# Designing a nanobody against a DUF1090 protein

The target is a DUF1090 domain-containing protein from Colwelliaceae: MSNISNKFLTVPTMTLVGVLFFAWSTSAIASSSCTKLKGCEKKVCEIENQRIIANKHDNKPKVTRLTNALEKVKEQCTNDGLKAELIEDIAEAKTAVTEYEADLNKAVKQKDSDKIFKYKAKIKDKKRKIKQLQKKLSVLD

The starting nanobody is: EVQLVESGGGLVQAGGSLRLSCVASGIGANINRMAWYRQPPGNERDWVATIPGSRIIYADSVKGRFTVSRDNAKNTLYLQMNSLEPEDTATYYCWDRFNRIWGQGTLVTVSS

Predicted starting complex, target first:
């Protein structure tokens, strides 16, 4: 742009709007397409996004796996099935916490500091997983 | 394709016992990742018990009264229900988590 284009306030709206609109629109669509969805529709959206990323990286085996996963989800996913999976995962994780708590208690009695640290970490991680699963379950109700 | 068929439901008096069966058939059927659910009349489906591999996990409302077992040779999952109460009245379903298939259900009615 020469000195004359600055004096014209040269169509910066037309050119800038066009460029910003395309770049911004692409980014906004990709980031927001799954976050508002629930249940099976969200799962389909997330798998499709992962497949798009795998395709951009030319990862043909991953594209094939995700295509197969997408077909399976579209045929088989139901809200009752997703709830069942979450309920069972939560129950399994709570049982694991109970077992790690028993292991921790044993390690404390034995004064085994390495095992104490290990089981405290496992309990913390598993409790975080339970909270994530409970949040996913509440959104399906 | 996988199919699940529940059976053994019926009318039983309170305090009685009943044994349900779920026969899994078809390519890919696997009784090691299955669960029992029940749907009381007019209510949502409730979780009863699940088998995540080597252990069985029960809902608190049935723990100590219900027992899950399996017969791998027959590809069959069982639910032994003891000390039945009227609140146990429901249609009972087995669920194959791996294949995401529900059975058709079997009705259990517990009368006072």
């Amino acid at each position: 742009m020469s000195n004359i284009s600055n004096k014209f306030l040269t169509v910066p709206t037309m050119t800038l709007v066009g460029v910003l609109f395309f770049a911004w629109s692409t980014s906004a669509i990709a980031s927001s397409s799954c976050t508002k969805l629930k249940g099976c529709e969200k799962k389909v959206c997330e798998i499709e996004n992962q497949r798009i990323i795998a395709n951009k990286h030319d990862n043909k085996p991953k594209v094939t796996r995700l295509t197969n996963a997408l077909e399976k989800v579209k045929e088989q996913c139901t809200n009752d099935g997703l709830k069942a999976e979450l309920i069972e995962d939560i129950a399994e994780a709570k049982t694991a916490v109970t077992e790690y708590e028993a292991d921790l208690n044993k390690a404390v009695k034995q004064k085994d500091s390495d095992k104490i640290f290990k089981y405290k970490a496992k309990i913390k991680d598993k409790k975080r997983k339970i909270k994530q699963l409970q949040k996913k379950l509440s959104v399906l109700d | 394709e996988v199919q699940l068929v529940e059976s053994g439901g019926g009318l039983v008096q309170a305090g009685g016992s009943l044994r349900l069966s779920c026969v899994a058939s078809g390519i890919g059927a696997n009784i090691n990742r299955m669960a029992w659910y029940r749907q009381p009349p007019g209510n949502e489906r409730d979780w009863v018990a699940t088998i995540p591999g080597s252990r069985i996990i029960y809902a608190d409302s049935v723990k100590g009264r219900f027992t899950v077992s399996r017969d791998n040779a027959k590809n069959t999952l069982y639910l032994q229900m003891n000390s039945l109460e009227p609140e146990d009245t429901a249609t009972y379903y087995c669920w194959d988590r791996f294949n995401r298939i529900w059975g058709q259900g079997t009705l259990v009615t517990v009368s006072s």

The site is helical. One part carries the target's acidic Asp80, Glu85, Glu88, Asp89, Glu92 and Glu99, interspersed with alanines; another carries its basic Lys43, Arg65 and Lys72. Numbering runs sequentially along each chain, without an antibody scheme.

All structures and outcomes here are computed, not measured. Each candidate makes replacements in the template, the best nanobody so far.

## Candidate 1

Changing arginine 33 to lysine in CDR1, with tryptophan 95 to lysine and arginine 100 to glutamine in CDR3, strengthens predicted binding. Lys95 trades packing on target Gly81 and Ala84 for a salt bridge with Glu85, despite lying near the target's Lys43. Arg100 bridges to that glutamate but also sits near Lys43; neutral Gln100 instead hydrogen-bonds to the lysine and rests against target Ala69. Position 33 loses its bridge to target Glu92, and the pose shifts. All three replacements enter the template.

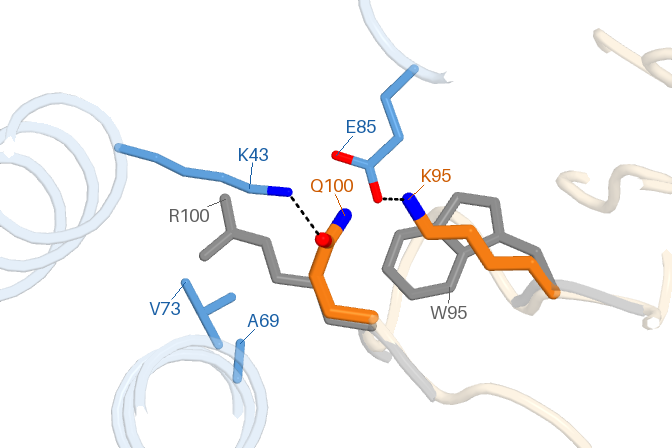
Arginine 100 to glutamine and tryptophan 95 to lysine (old side chains gray, new orange), with target Lys43, Ala69, Val73 and Glu85 in blue. Each close-up shows one of several predicted models, with close polar atoms joined by dashes; the discussion ignores those that don't recur across predictions.

## Candidate 2

Isoleucine 57 to histidine in CDR2, with arginine 97 to isoleucine and phenylalanine 98 to tyrosine in CDR3, gives a far poorer predicted binder. No reliable pose emerges. Losing Arg97's salt bridges to target Glu88, Asp89 and Glu92 is a plausible cause, although the other replaced residues also make contacts.

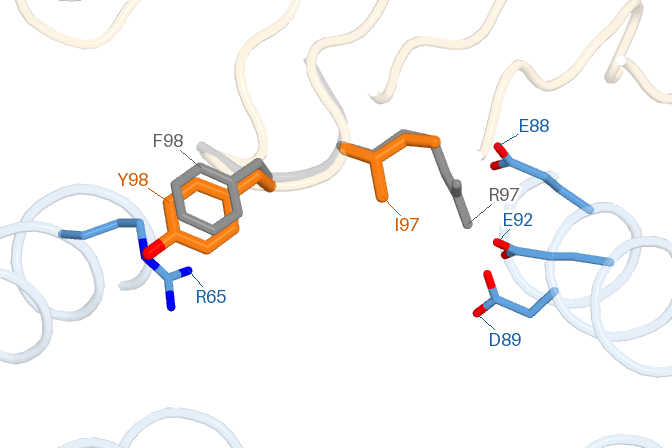
Arginine 97 to isoleucine and phenylalanine 98 to tyrosine, overlaid on the template's pose beside target Arg65, Glu88, Asp89 and Glu92.

## Candidate 3

With arginine 55 to tryptophan in CDR2 and asparagine 99 to arginine in CDR3, predicted binding is much weaker. The nanobody cannot be placed confidently. The pair removes a positive charge near target Glu99 and adds one near target Arg65; either could hurt.

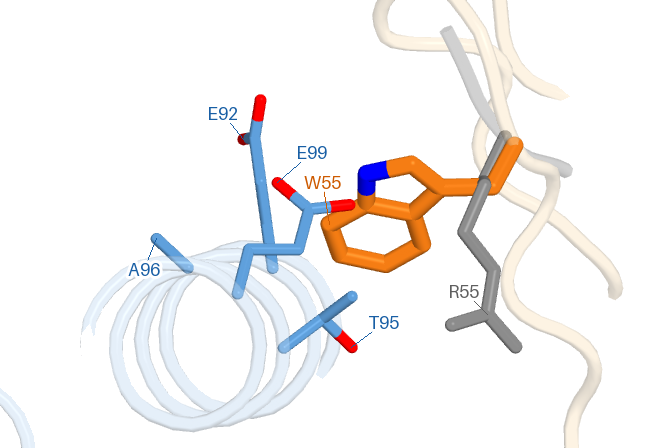
Arginine 55 to tryptophan, overlaid on the template's pose beside target Glu92, Thr95, Ala96 and Glu99.

## Candidate 4

Asparagine 99 to glutamate comes out behind in the prediction. The asparagine grazes target Arg65 and Ala69, while the glutamate lies against Arg65 without forming a salt bridge. These contacts do not explain the decline.

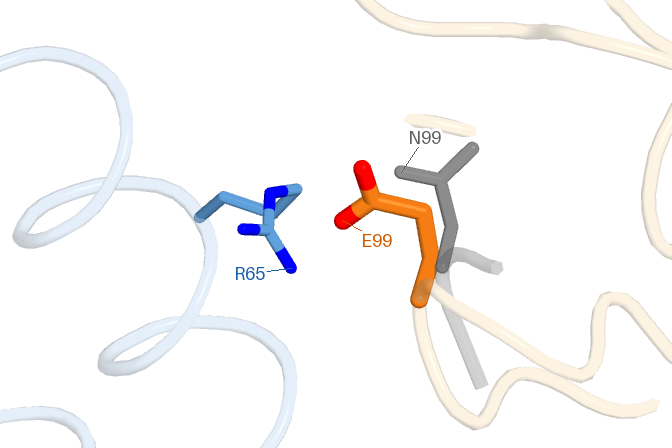
Asparagine 99 to glutamate beside target Arg65.

## Candidate 5

Serine 54 to tyrosine in CDR2 leaves predicted binding about the same. Both residues only brush target Glu99, so the ring adds little, and the template keeps serine.

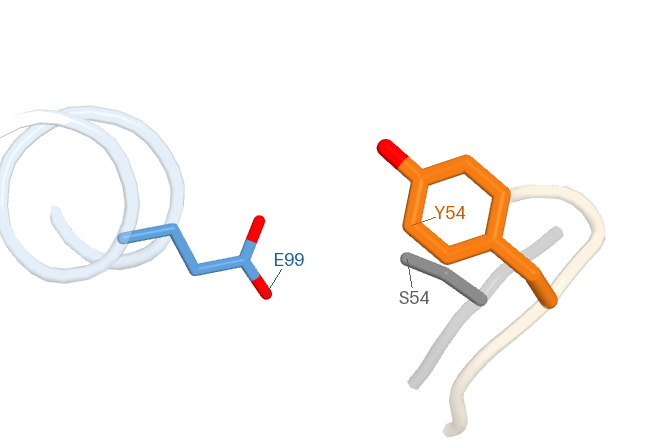
Serine 54 to tyrosine beside target Glu99.

## Candidate 6

Proline 52 to glutamate in CDR2, with lysine 95 to tryptophan, makes a poorer predicted binder. Glu52 puts negative charge next to target Glu92. In a shifted pose, Trp95 meets target Gly81 and Ala84 and hydrogen-bonds to Glu88, but the bridge to Glu85 is gone. Both replacements plausibly worsen the charge match.

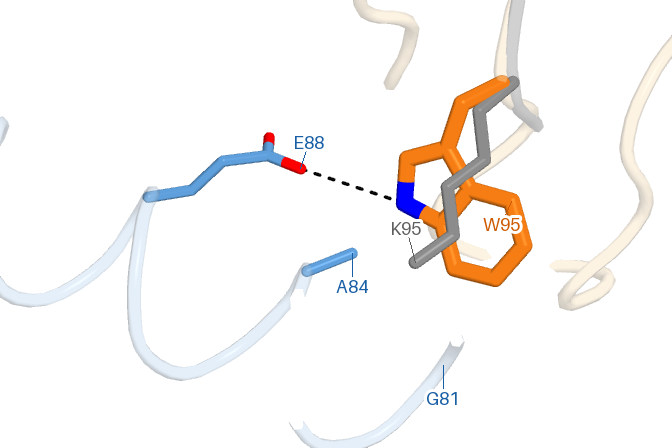
Lysine 95 to tryptophan with target Gly81, Ala84 and Glu88.

## Candidate 7

Arginine 55 to leucine and arginine 97 to leucine together fall far behind in the prediction. There is no dependable pose to inspect, but leucine cannot reproduce Arg97's salt bridges, and removing two positive charges probably reduces attraction to the acidic helix.

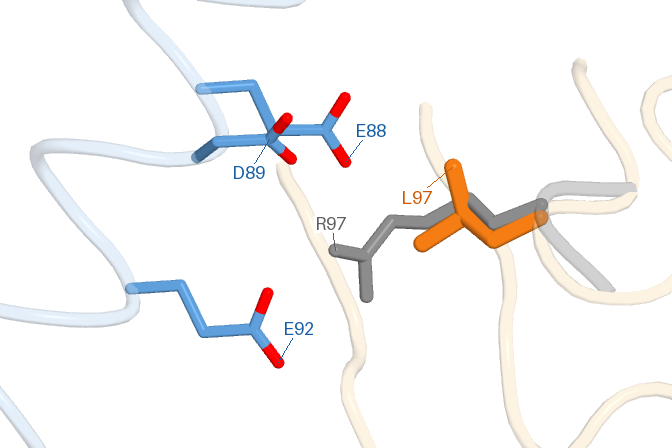
Arginine 97 to leucine, overlaid on the template's pose beside target Glu88, Asp89 and Glu92.

## Candidate 8

With proline 52 to arginine, predicted binding is stronger. Proline scarcely reaches target Glu92, whereas the long, positive arginine bridges to both Glu88 and Glu92. This apparently outweighs the loss of binder Arg97's bridge to Glu92. Arg52 joins the template.

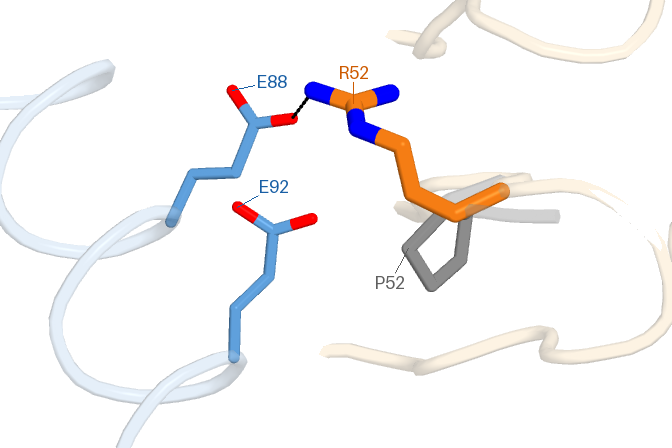
Proline 52 to arginine with target Glu88 and Glu92.

## Candidate 9

Isoleucine 31 to phenylalanine in CDR1, with isoleucine 56 to lysine in CDR2, comes out ahead in the prediction. Neither position steadily touches the target, before or after. However, binder Lys33 gains salt bridges to target Glu88, Asp89 and Glu92, while binder Arg52 releases Glu88. The benefit may be indirect, through loop shape or overall charge. Both replacements are carried forward.

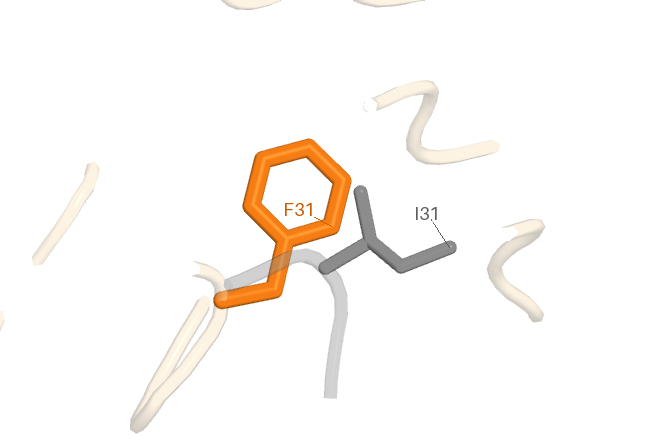
Isoleucine 31 to phenylalanine, with no target residue near enough to draw.

## Candidate 10

Isoleucine 101 to glutamine in CDR3 finishes about level in the prediction. Packing against target Lys72 fades to a light touch, suggesting that it contributes little. The template is unchanged.

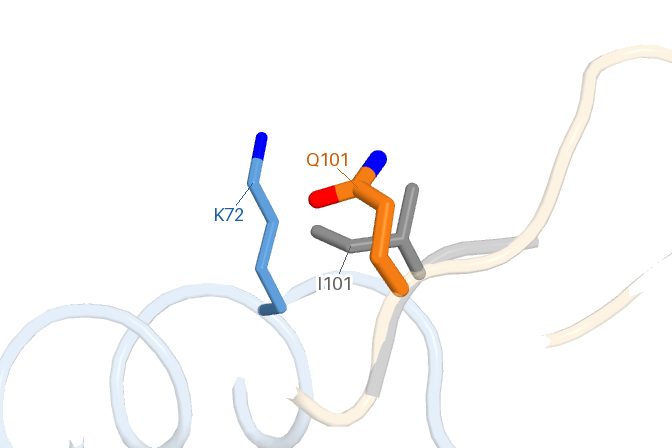
Isoleucine 101 to glutamine beside target Lys72.

## Candidate 11

Lysine 33 to arginine, lysine 95 to tryptophan and glutamine 100 to arginine restore three starting residues, and predicted binding is far weaker. Arg33 keeps the bridges to target Asp89 and Glu92 but not Glu88. Trp95 gives up the bridge to target Glu85; Arg100 takes it over, but brings like charge close to target Lys43. Their separate costs cannot be read from this candidate.

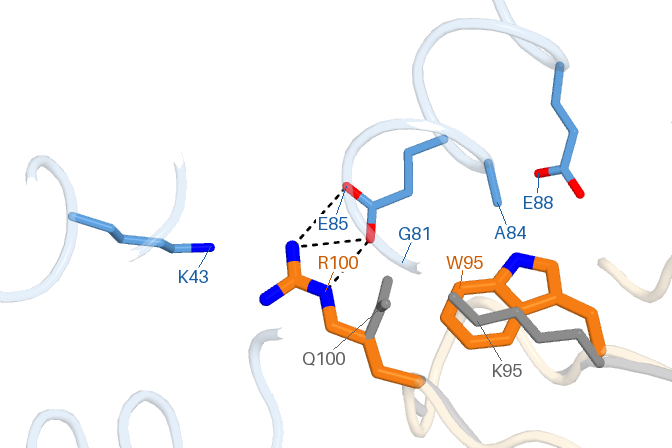
Glutamine 100 to arginine and lysine 95 to tryptophan with target Lys43, Gly81, Ala84, Glu85 and Glu88.

## Candidate 12

After phenylalanine 98 to aspartate, predicted binding hardly changes. Position 98 loses its packing and backbone hydrogen bond with target Arg65, but binder Asn99 settles against that arginine, perhaps compensating. The template retains Phe98.

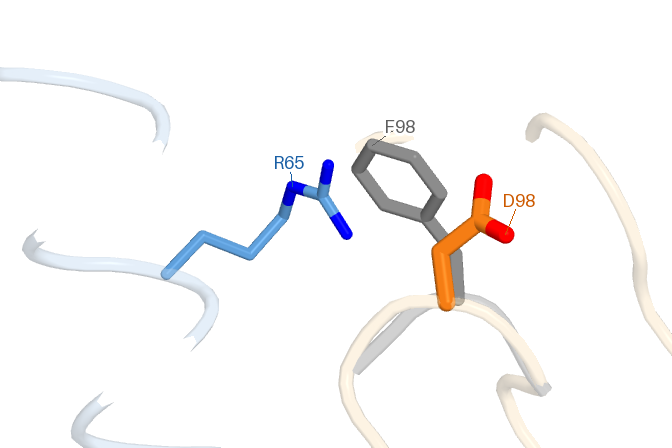
Phenylalanine 98 to aspartate beside target Arg65.

## Candidate 13

Combining isoleucine 57 to threonine with asparagine 99 to glutamate weakens predicted binding. The smaller Thr57 still meets target Ala91 and Glu92 but loses Thr95, and the new glutamate only skims target Arg65, Ala69 and Lys72. Binder Lys33 and Arg55 also lose bridges, though Arg97 gains one. Either replacement could be responsible.

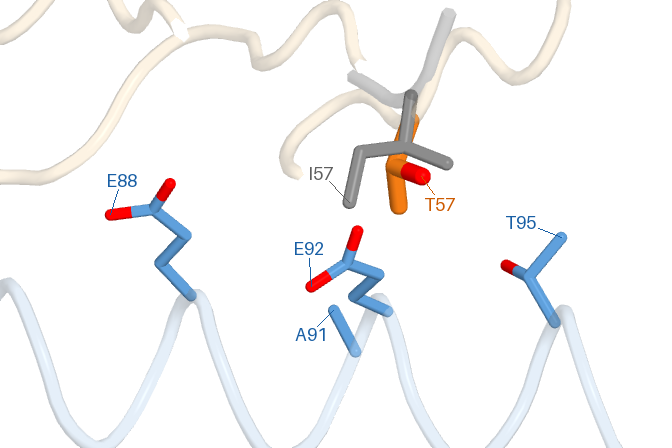
Isoleucine 57 to threonine with target Glu88, Ala91, Glu92 and Thr95.

## Candidate 14

Asparagine 32 to proline in CDR1, isoleucine 57 to threonine and asparagine 99 to glutamate yield a poorer predicted binder. Position 32 makes no lasting contact in either form. The glutamate now bridges to target Arg65, apparently too little to offset losses that include packing on target Thr95 and binder Arg55's bridge to target Glu92.

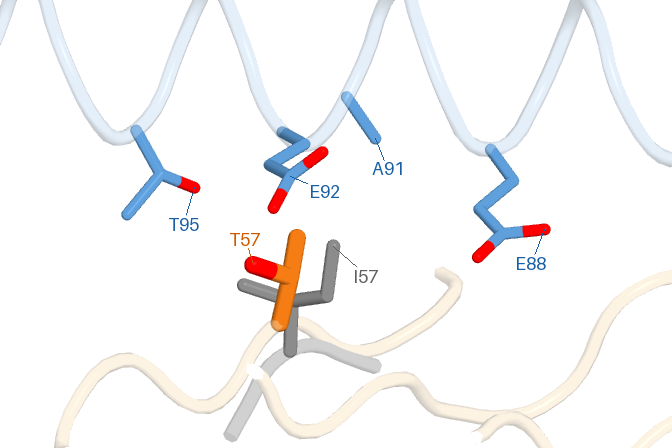
Isoleucine 57 to threonine beside target Glu88, Ala91, Glu92 and Thr95.

## Candidate 15

Asparagine 99 to aspartate roughly ties with the template in the prediction and is not kept. Asp99 forms a salt bridge with target Arg65, but binder Phe98 lets go of that arginine and binder Lys33 loses target Glu88. Gains and losses seem to cancel.

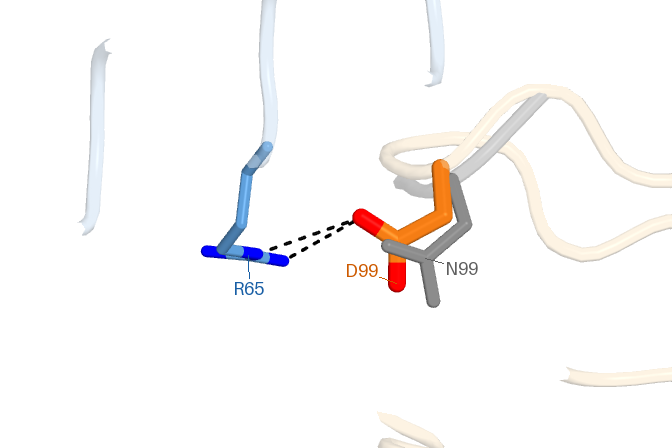
Asparagine 99 to aspartate beside target Arg65.

## Candidate 16

With asparagine 99 to glutamate and isoleucine 101 to glutamine, predicted binding is essentially unchanged. The glutamate rests on target Arg65, while Gln101 keeps the packing on target Lys72 and adds a hydrogen bond. That bond may offset the glutamate's earlier cost. Neither replacement is retained.

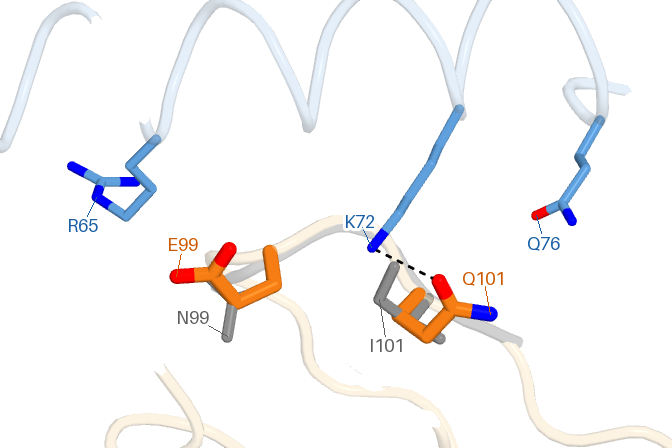
Asparagine 99 to glutamate and isoleucine 101 to glutamine with target Arg65, Lys72 and Gln76.

## Candidate 17

Lysine 95 to tryptophan, on its own, comes out far behind in the prediction. The salt bridge to target Glu85 gives way to glancing contact with Glu85 and Glu88, and binder Lys33, Tyr37 and Arg45 lose contacts too. This isolates the importance of Lys95, whose charge and slender shape probably suit this spot better than a bulky ring.

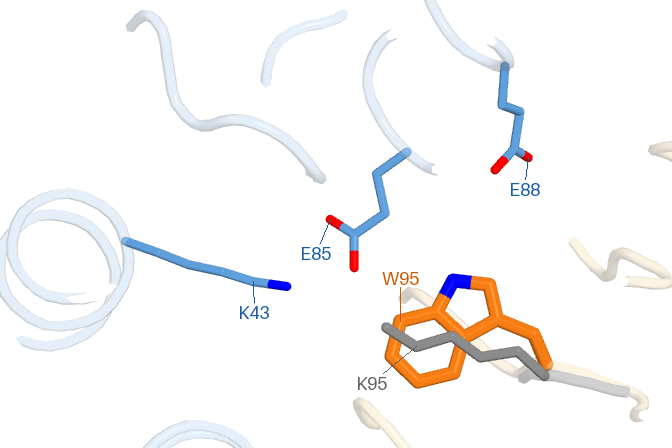
Lysine 95 to tryptophan with target Lys43, Glu85 and Glu88.

## Candidate 18

Arginine 52 to tyrosine with isoleucine 101 to lysine produces a much poorer predicted binder. Tyr52 cannot keep the salt bridge to target Glu92. Lys101 leaves target Lys72, possibly repelled, and only grazes Gln76. Both replacements may contribute.

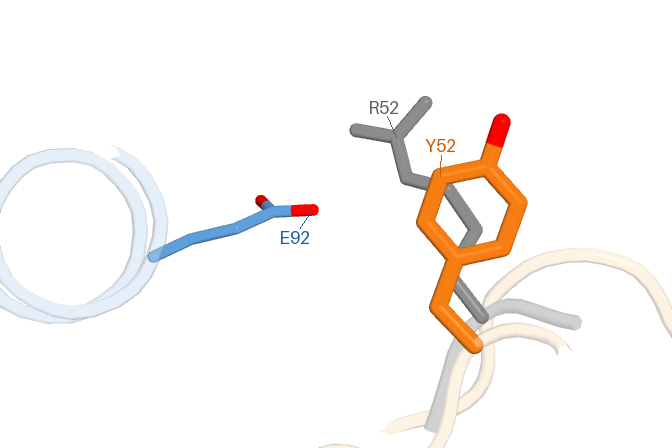
Arginine 52 to tyrosine beside target Glu92.

## What this target wants

Candidate 9 is the best design overall, a far better predicted binder than the start. It carries Phe31, Lys33, Arg52, Lys56, Lys95 and Gln100.

Its sequence is: EVQLVESGGGLVQAGGSLRLSCVASGIGANFNKMAWYRQPPGNERDWVATIRGSRKIYADSVKGRFTVSRDNAKNTLYLQMNSLEPEDTATYYCKDRFNQIWGQGTLVTVSS

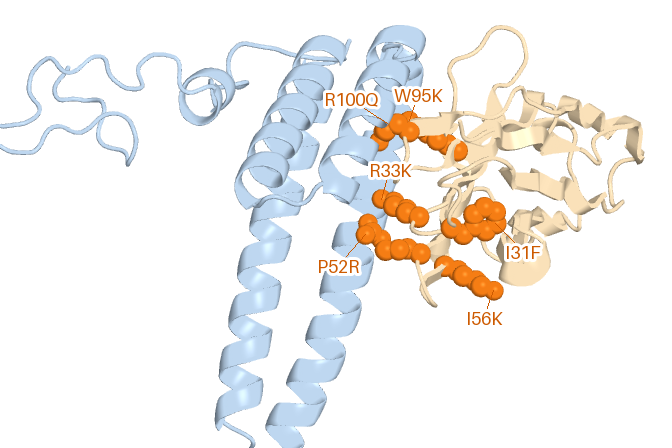
The final complex, with the target pale blue, the binder pale orange and side chains that differ from the start as orange spheres.

The predictions favor long, positive side chains facing the target's acidic helix, from Glu85 to Glu99. Binder Lys33, Arg52, Arg55, Lys95 and Arg97 supply the salt bridges. Single replacements support Arg52 and Lys95; the evidence for the others comes from combinations.

Around these charges, the favored design packs hydrophobic Ile57 against target Ala91 and Thr95, and aromatic framework residues Tyr37 and Trp47 against target Ala84. Neutral, polar Gln100 faces target Lys43. Binder positions 54, 98 and 101 each tolerate a replacement without gain, and an acid at binder position 99 brings no predicted advantage, even when it pairs with target Arg65.

The predictions argue against tryptophan at position 95 and, less directly, against an acid at 52, a smaller polar residue at 57, or exchanging the interface arginines for hydrophobic or aromatic side chains.